The target is the anti-sigma factor antagonist from Blastococcus.

Target sequence: MDRTQTRDSGDTSGVRQFVADDLLGVEVAPSNGGAMVTVSPTGEVDFLTAAVLRSALLSCLQPPCTHVIVDLDEVTFLNCAGLTVLAEARHLAEADGIRLTLRGGQLAVRRPLQLTGLWARLTASPG

Starting nanobody, numbered sequentially along the chain: QVQLVESGGGLVQAGGSLRLSCAASGFTLSTYDVRWYRQAPGKEREWVAAINIILGGTYYADSVKGRFTISRDNAKNTVYLQMNSLKPEDTAVYYCNVSRRGLYSYGENYWGQGTQVTVSA

Predicted complex (target, then binder):
């Protein structure tokens, strides 16, 4: 099943959207001449939707981008598939000298991961 | 058979211009990100310019902004790097890189063999 498609929702803003039906949307918004990119998923990240988030992140982990921010404020659910995508993205970012920063996250999504120590490892300041 | 072949390098005096070409065969270039990199003797390879499909547009390293222009001709399946106002520090082997990340991680990443650019004082 193909759950991924790309829509251009704002020509003048430079924002790109990736969607998996009504389950996950991902906005990609470049700034600072493309050197900084904010990736903003909305909805649920699981095995069925994680590929959409992965595609959005991988599109940013190359020049000109030097800093990717993943904003989790609108994520309503994130499981092991989502964590795997974020871990892969951090690994690839380090390999290419790109800073990856996770921010935000609703308490229900962030708190359980913080208590297990996994969230801190993925949100720690990169070297 | 997938190939990227760079051409157009050579010896030029400071202040001069060159146009590099990167001809693609075995695939259609129009859906790929394209980047130029360069590597001077004894230095690490550095990114120079890009066409990014997802972000939409052309991008340049600070060291070349205003002097270099990346472009693409889809009919000829070829990418160009127009280099103006060349300086001795632009001396390097220039490499064309073409990549596309698949939705399900099939990532394609191709490199050319490089073309030498030498800028004399």
């Amino acid at each position: 099943m193909d759950r991924t498609q790309t829509r251009d929702s704002g020509d003048t803003s430079g924002v790109r959207q990736f969607v998996a039906d009504d389950l996950l949307g991902v906005e990609v918004a470049p700034s600072n001449g493309g050197a900084m990119v904010t990736v903003s998923p909305t909805g649920e990240v699981d095995f069925l939707t994680a590929a959409v988030l992965r595609s959005a992140l991988l599109s940013c982990l190359q020049p000109p981008c030097t800093h990717v921010i993943v904003d989790l404020d609108e994520v309503t659910f994130l499981n092991c598939a989502g964590l795997t995508v974020l871990a892969e993205a951090r690994h690839l970012a380090e390999a290419d000298g790109i800073r990856l920063t996770l921010r935000g996250g609703q308490l229900a999504v962030r708190r359980p991961l913080q208590l297990t120590g996994l969230w801190a490892r993925l949100t720690a300041s990169p070297g | 058979q997938v190939q990227l072949v760079e051409s157009g390098g050579g010896l030029v005096q400071a202040g001069g211009s060159l146009r590099l070409s990167c001809a693609a065969s075995g695939f259609t270039l129009s859906t790929y990100d394209v980047r130029w990199y360069r590597q001077a003797p004894g230095k690490e390879r550095e990114w120079v310019a890009a066409i990014n499909i997802i972000l939409g547009g052309t991008y340049y390293a600070d060291s070349v902004k205003g002097r270099f222009t990346i472009s693409r001709d889809n009919a000829k399946n070829t990418v160009y790097l127009q280099m103006n106002s060349l300086k001795p520090e632009d001396t390097a082997v220039y490499y064309c890189n073409v990549s596309r990340r698949g939705l399900y991680s099939y990532g394609e990443n191709y490199w050319g063999q490089g073309t030498q650019v030498t800028v004399s004082a």

All structures here are computed, and every statement about binding comes from assessing those modelled interfaces, not from measurement.

Step 1 introduces p.Tyr106Pro in CDR3, and the variant ranks level with the starting design. Tyr106 has no consistent contact with the target, and proline only grazes target Arg54. Trading an aromatic ring for a more restricted backbone appears to matter little in this loop, and the starting design remains the parent sequence.

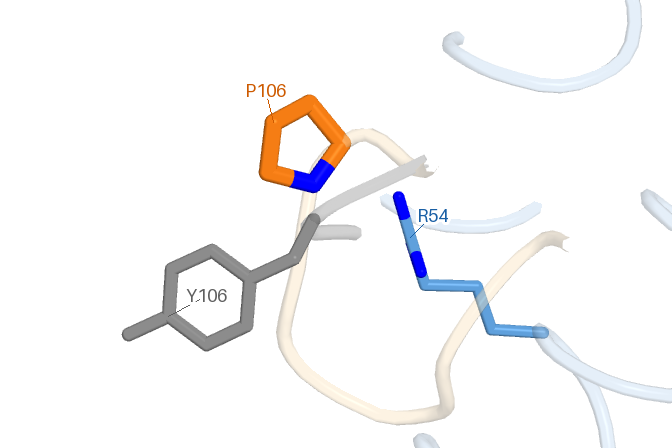
The p.Tyr106Pro site near target Arg54, with the old binder overlaid on the new pose, the old side chain gray, the new one orange and target residues blue. Throughout, dashed lines are the polar contacts of just the one model drawn; the discussion ignores those that don't recur across predictions.

Step 2, p.Asp33Gly in CDR1, is predicted to diminish binding sharply. Asp33 only brushes target Gln62, yet with glycine there the nanobody cannot be placed reliably on the target. So faint a contact does not explain the loss. The aspartate may help organize the nanobody's own binding surface, and it stays.

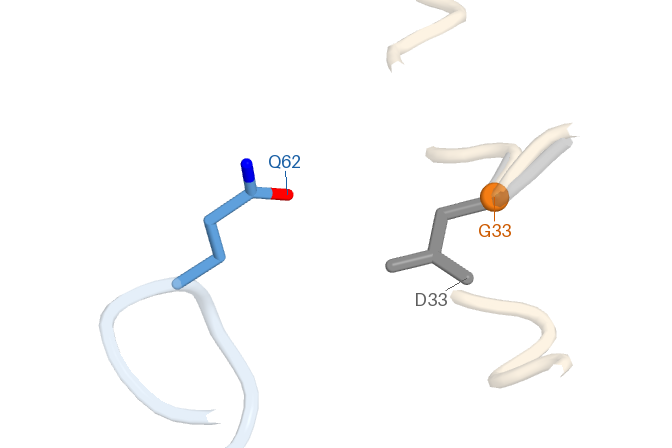
The p.Asp33Gly variant overlaid on the parent pose, with target Gln62.

In step 3, p.Gly102Arg in CDR3 ranks lower than the parent sequence. Gly102 lies at the edge of contact with target Arg54, while the variant has no dependable binding pose. A long, positive side chain near another arginine could be repelled, although that is only an inference. The mutation is dropped.

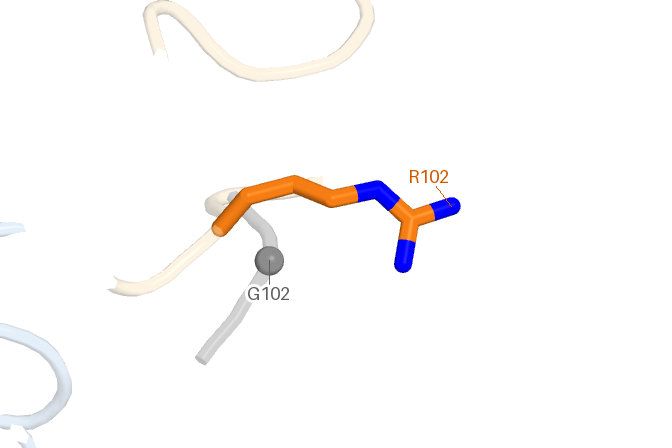
The p.Gly102Arg variant overlaid on the parent pose, with no target residue near enough to draw.

Step 4 makes p.Ser105Thr, also in CDR3, and predicted binding is essentially unchanged. Serine and threonine both skim target Arg54. Threonine keeps the hydroxyl and adds a methyl group that finds no evident use at the interface, so the parent sequence stands.

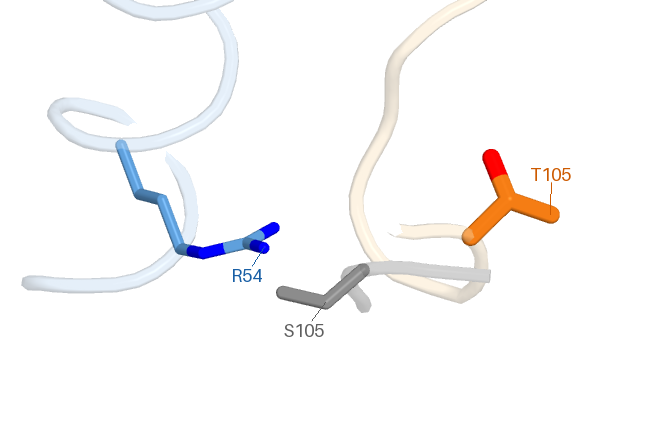
The p.Ser105Thr site beside target Arg54.

Step 5 moves to CDR2 with p.Ile53Met, which is predicted to diminish binding. Ile53 makes only a marginal contact with target Arg16, and the methionine variant yields no trustworthy pose. Both residues are hydrophobic, so the difference may lie in shape: branched isoleucine could support the loop better than flexible methionine. Ile53 is retained.

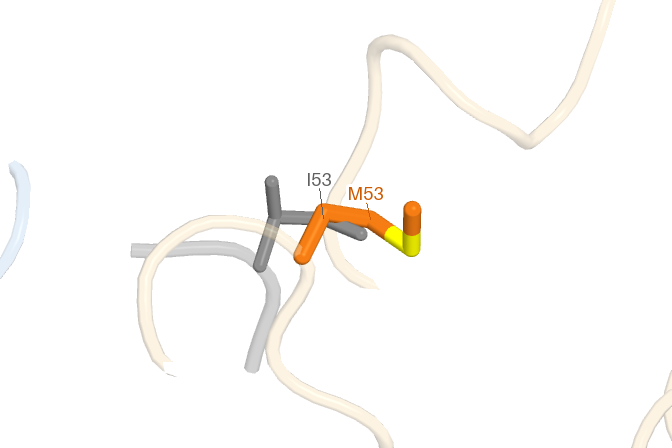
The p.Ile53Met variant overlaid on the parent pose, with no target residue within drawing range.

With p.Ile53Ala, step 6 ranks far lower than the parent sequence. Again the complex cannot be modelled with confidence, and the slight contact of Ile53 with target Arg16 is too little to account for it. Taken with the methionine result, this suggests that both bulk and branching matter here, perhaps for the shape of CDR2. Alanine is discarded.

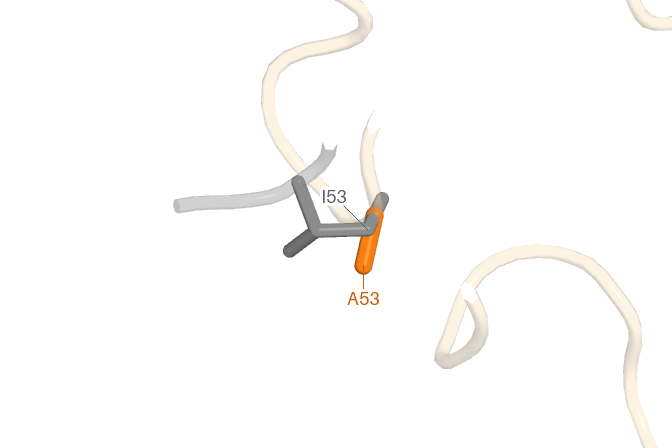
The p.Ile53Ala variant overlaid on the parent pose, with no target residue close enough to show.

Step 7 combines p.Arg101Ile, p.Gly102Val and p.Leu103Pro in CDR3, and together they are predicted to boost binding. Arg101 rests against target Leu58, whereas isoleucine covers both Leu58 and Ser55. Val102 lightly touches target Ser55 in place of glycine's faint contact with Arg54. Leu103 lies against target Ala51, and proline instead settles on Val52 and Ser55. The pose shifts, and binder Ile54 gains a contact with target Val28.

Compact, nonpolar side chains plausibly suit this largely uncharged strip of target helix, and branching and proline may also stiffen the loop. No single mutation can be credited. All three enter the new parent sequence.

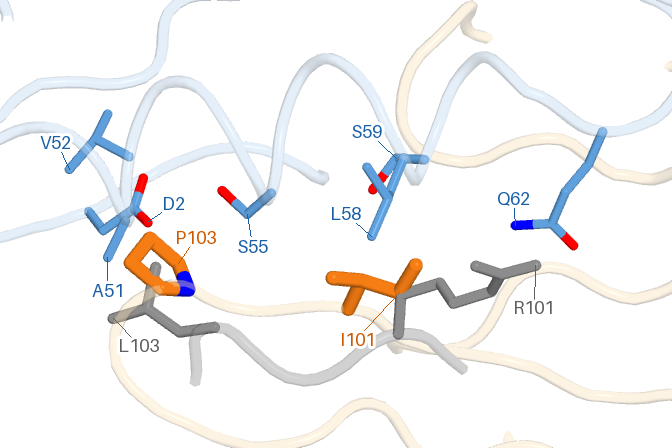
The p.Arg101Ile and p.Leu103Pro sites, with target residues including Ala51, Val52, Ser55 and Leu58.

Step 8, p.Ile54Arg in CDR2, is predicted to diminish binding severely. Ile54 nestles against target Phe18, Val28 and Ser59, where strand and helix residues form a mostly hydrophobic patch. The arginine variant has no reliable pose, probably because a long, charged side chain is costly to bury there. Isoleucine stays.

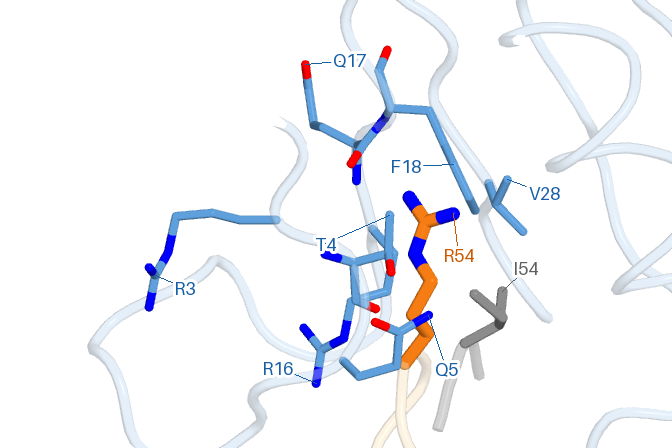
The p.Ile54Arg variant overlaid on the parent pose, with target residues including Arg16, Gln17, Phe18 and Val28.

Step 9 tests p.Asp33Tyr, and the variant ranks far lower. In the current parent sequence Asp33 just reaches target Ser59, while tyrosine leaves the docking uncertain. Removing the side chain and enlarging it are both unfavorable, which points to a need for aspartate's size or charge that its target contacts do not reveal. The mutation is not kept.

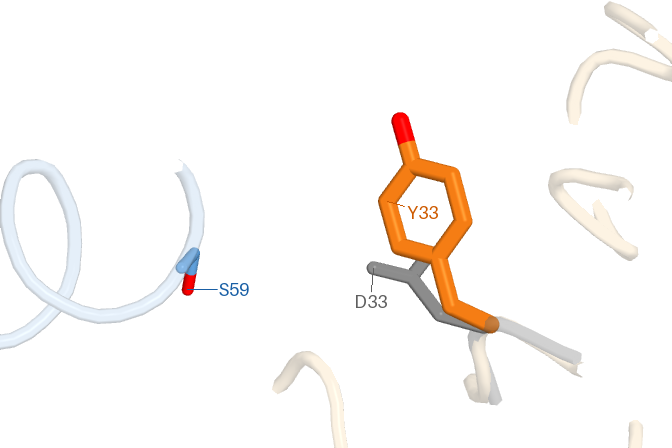
The p.Asp33Tyr variant overlaid on the parent pose, with target Ser59.

Step 10 applies p.Tyr106Pro to the current parent sequence, where it is predicted to boost binding. Neither tyrosine nor proline keeps a contact with the target, but the pose shifts, so the effect seems indirect. Proline may favor a useful conformation of the CDR3 remodelled in step 7. The same mutation is neutral in step 1, which suggests that its value depends on the surrounding loop. Pro106 is carried forward.

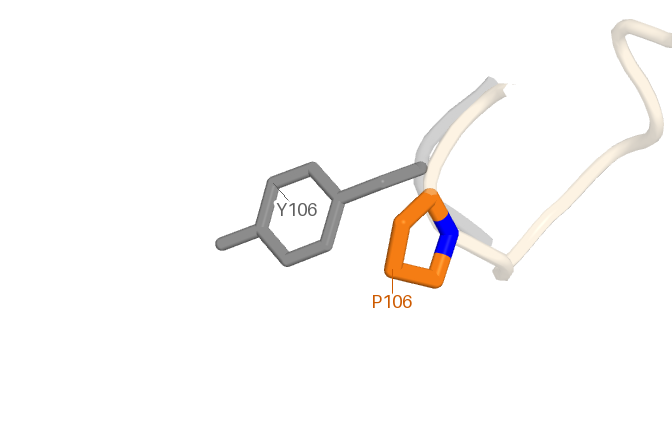
The p.Tyr106Pro site, with no target residue near enough to draw.

In step 11, p.Tyr59Arg in CDR2 brings a large drop in predicted binding. The Tyr59 ring lies against target loop residues Gly33, Gly34 and Pro64, and with arginine no credible pose emerges. Glycines expose flat backbone and proline offers a nonpolar ring, surfaces that an aromatic side chain probably fits better than a flexible, charged one. Tyr59 remains.

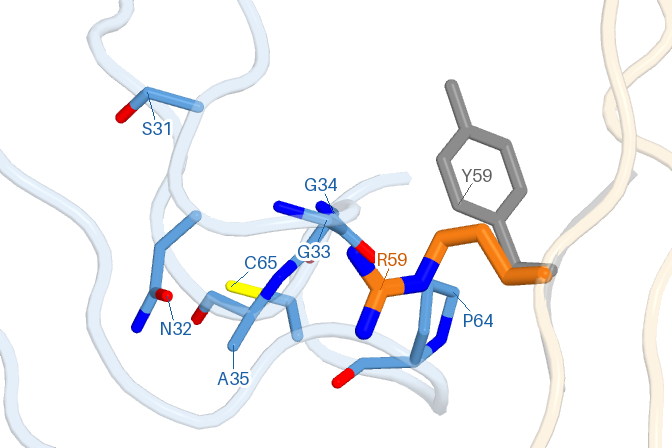
The p.Tyr59Arg variant overlaid on the parent pose, with target residues including Gly33, Gly34 and Pro64.

Step 12 repeats p.Asp33Gly on the updated parent sequence and ranks far lower. Asp33 now grazes target Ser59 and Gln62, and the glycine variant again lacks a dependable placement. The apparent need for this aspartate persists through the changes to CDR3, so it is retained.

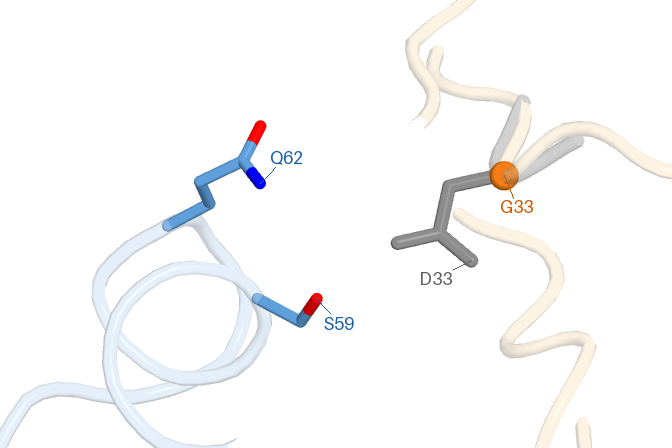
The p.Asp33Gly variant overlaid on the parent pose, with target Ser59 and Gln62.

Step 13 brings together p.Arg35Gln in CDR1 with p.Ser99Asp and p.Ile101Val in CDR3, a set predicted to diminish binding greatly. In the parent sequence, Arg35 lies along target Gln62 and Pro63, hydrogen bonding to Gln62 and to the Pro63 backbone. Ser99 also hydrogen bonds to Gln62, and Ile101 covers target Ser55 and Leu58.

The variant cannot be docked convincingly. Glutamine may fall short of arginine's reach, aspartate adds a charge where a hydroxyl donated or accepted a hydrogen bond, and valine offers the helix less surface. Their separate effects are unknown, and none is kept.

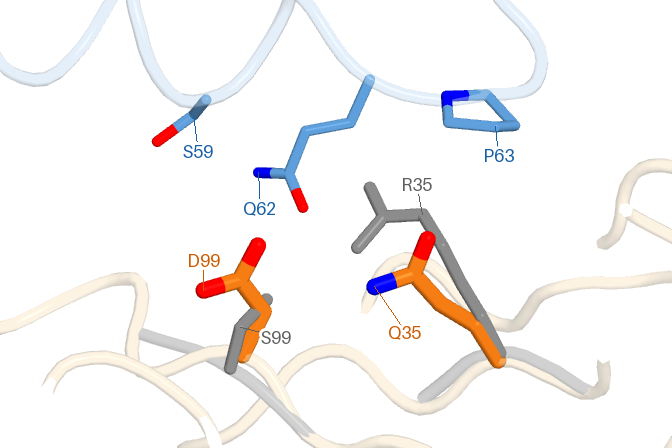
The p.Arg35Gln and p.Ser99Asp sites overlaid on the parent pose, with target Ser59, Gln62 and Pro63.

Step 14 joins p.Ile53Arg and p.Ile54Leu in CDR2 to p.Tyr104Asp in CDR3, and ranks far below the parent sequence. Ile53 has no lasting target contact, Ile54 sits against target Val28 and Ser59, and Tyr104 rests on target Ala51 while hydrogen bonding to the Leu48 backbone. The variant has no well-defined pose. Aspartate lacks the ring and hydroxyl of tyrosine, and position 53 is already known to be sensitive, but the loss cannot be assigned to one mutation. All three are dropped.

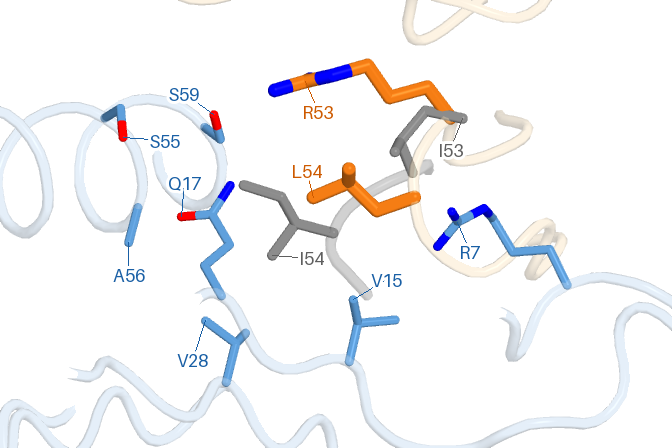
The p.Ile53Arg and p.Ile54Leu sites overlaid on the parent pose, with target residues including Val28, Ser55 and Ser59.

Step 15, p.Asn52Met in CDR2, ranks higher. Asn52 only skims target Ser59, Pro63 and Pro64, whereas methionine fits against Pro64. A pliable, nonpolar side chain likely matches the proline ring better than a polar amide does.

The pose also shifts. The backbone of binder Val102 gains a hydrogen bond to target Ser55, and Tyr104 gains contact with target Val52. In exchange, Ile54 loses target Val28, and Ser99 gives up its hydrogen bond to target Gln62, which therefore seems dispensable. This variant becomes the parent sequence.

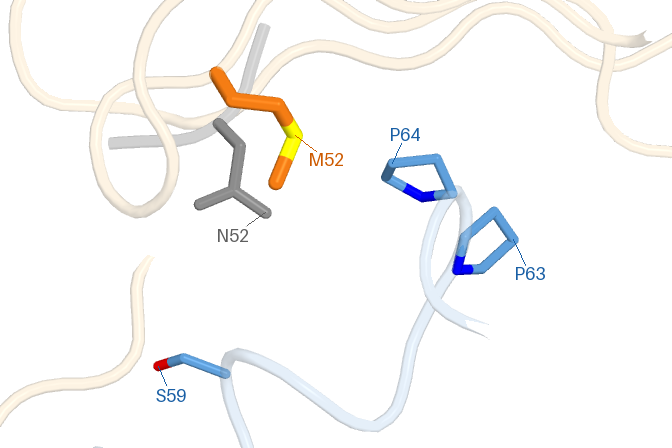
The p.Asn52Met site with target Ser59, Pro63 and Pro64.

Step 16 makes p.Leu55Tyr in CDR2 along with p.Ile101Phe and p.Tyr104Lys in CDR3, and predicted binding falls steeply. Leu55 is seated among target Pro30, Val37 and Pro64, and Ile101 against target Ser55 and Leu58. Tyr104 covers target Ala51 and Val52 and bonds to the Leu48 backbone. No reliable complex is obtained for the variant. The new aromatic rings may crowd sites that suit aliphatic residues, and lysine brings charge to a nonpolar patch, but these causes cannot be separated. The parent sequence is unchanged.

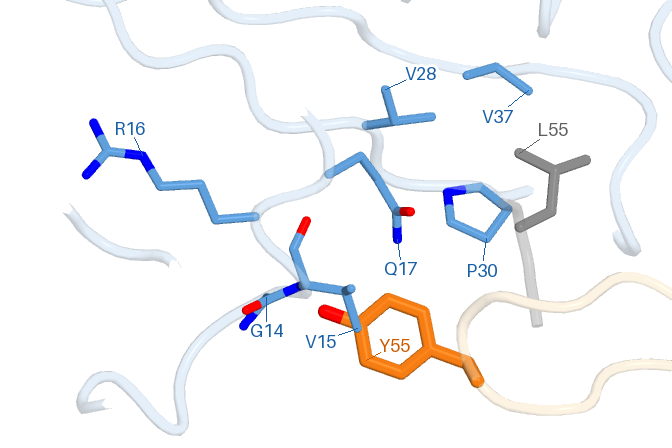
The p.Leu55Tyr site overlaid on the parent pose, with target residues including Val28, Pro30 and Val37.

Step 17 introduces p.Leu29Ile and p.Thr31Ile in CDR1 and p.Thr58Pro in CDR2, with no appreciable change in rank. None of these positions holds a target contact before or after. Nearby, binder Leu55 trades target Pro64 for Val28 and Cys60, and binder Ile54 loses target Ser59. The rearrangement seems to balance out, and the mutations are not carried forward.

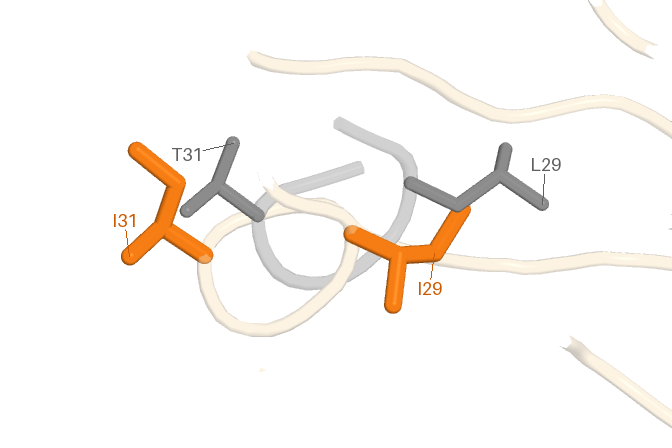
The p.Leu29Ile and p.Thr31Ile sites, with no target residue within drawing range.

Step 18, p.Gly107Ala in CDR3, leaves predicted binding about where it is. Neither glycine nor alanine engages the target consistently. The loop apparently accommodates the added methyl group without benefit, and Gly107 stays.

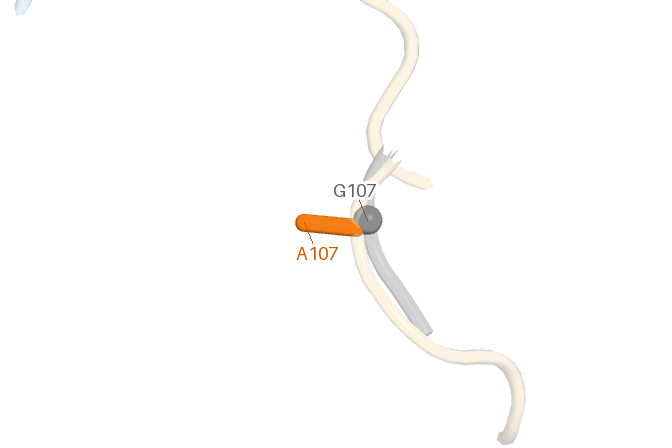
The p.Gly107Ala site, with no target residue close enough to show.

The best design overall is the one from step 15, carrying p.Asn52Met, p.Arg101Ile, p.Gly102Val, p.Leu103Pro and p.Tyr106Pro. It ranks far higher than the starting design, and its predicted interface is moderately confident.

Final sequence: QVQLVESGGGLVQAGGSLRLSCAASGFTLSTYDVRWYRQAPGKEREWVAAIMIILGGTYYADSVKGRFTISRDNAKNTVYLQMNSLKPEDTAVYYCNVSRIVPYSPGENYWGQGTQVTVSA

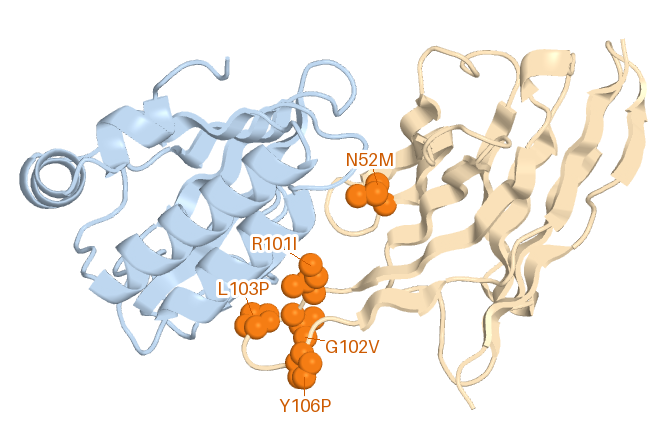
The whole final complex, with the target pale blue, the binder pale orange and the side chains that differ from the start as orange spheres.

Against this target, the predictions favor a largely nonpolar binding surface anchored by hydrogen bonds. At the target's Gln62–Pro64 loop, they favor binder Arg35 as a long hydrogen-bond donor, with framework Tyr37 and Trp47 against Pro63 and with Trp47 and a flexible, hydrophobic Met52 against Pro64. Position 59 is best left aromatic, facing target Gly33, Gly34 and Pro64. Aliphatic residues suit positions 54 and 55, where Ile54 meets target Phe18 and Ser59, and Leu55 meets Pro30, Val37 and Pro64.

Along the target helix, the predictions favor a compact, hydrophobic CDR3, although its residues are supported mainly as a group. Ile101 covers Ser55 and Leu58, the Val102 backbone bonds to Ser55, and Pro103 meets Val52, Ser55 and nearby Phe18. Tyr104 lays its ring on Ala51 and Val52 and bonds to the Leu48 backbone. Pro106 is favored in this version of the loop without contacting the target.

The predictions disfavor arginine at binder positions 54, 59 and 102. Less certainly, because these mutations are tested only in combination, they disfavor shortening Arg35, placing a charge at 104 or putting aromatic rings at 55 and 101. They also favor keeping Asp33 and Ile53, which hardly touch the target but tolerate none of the replacements tried.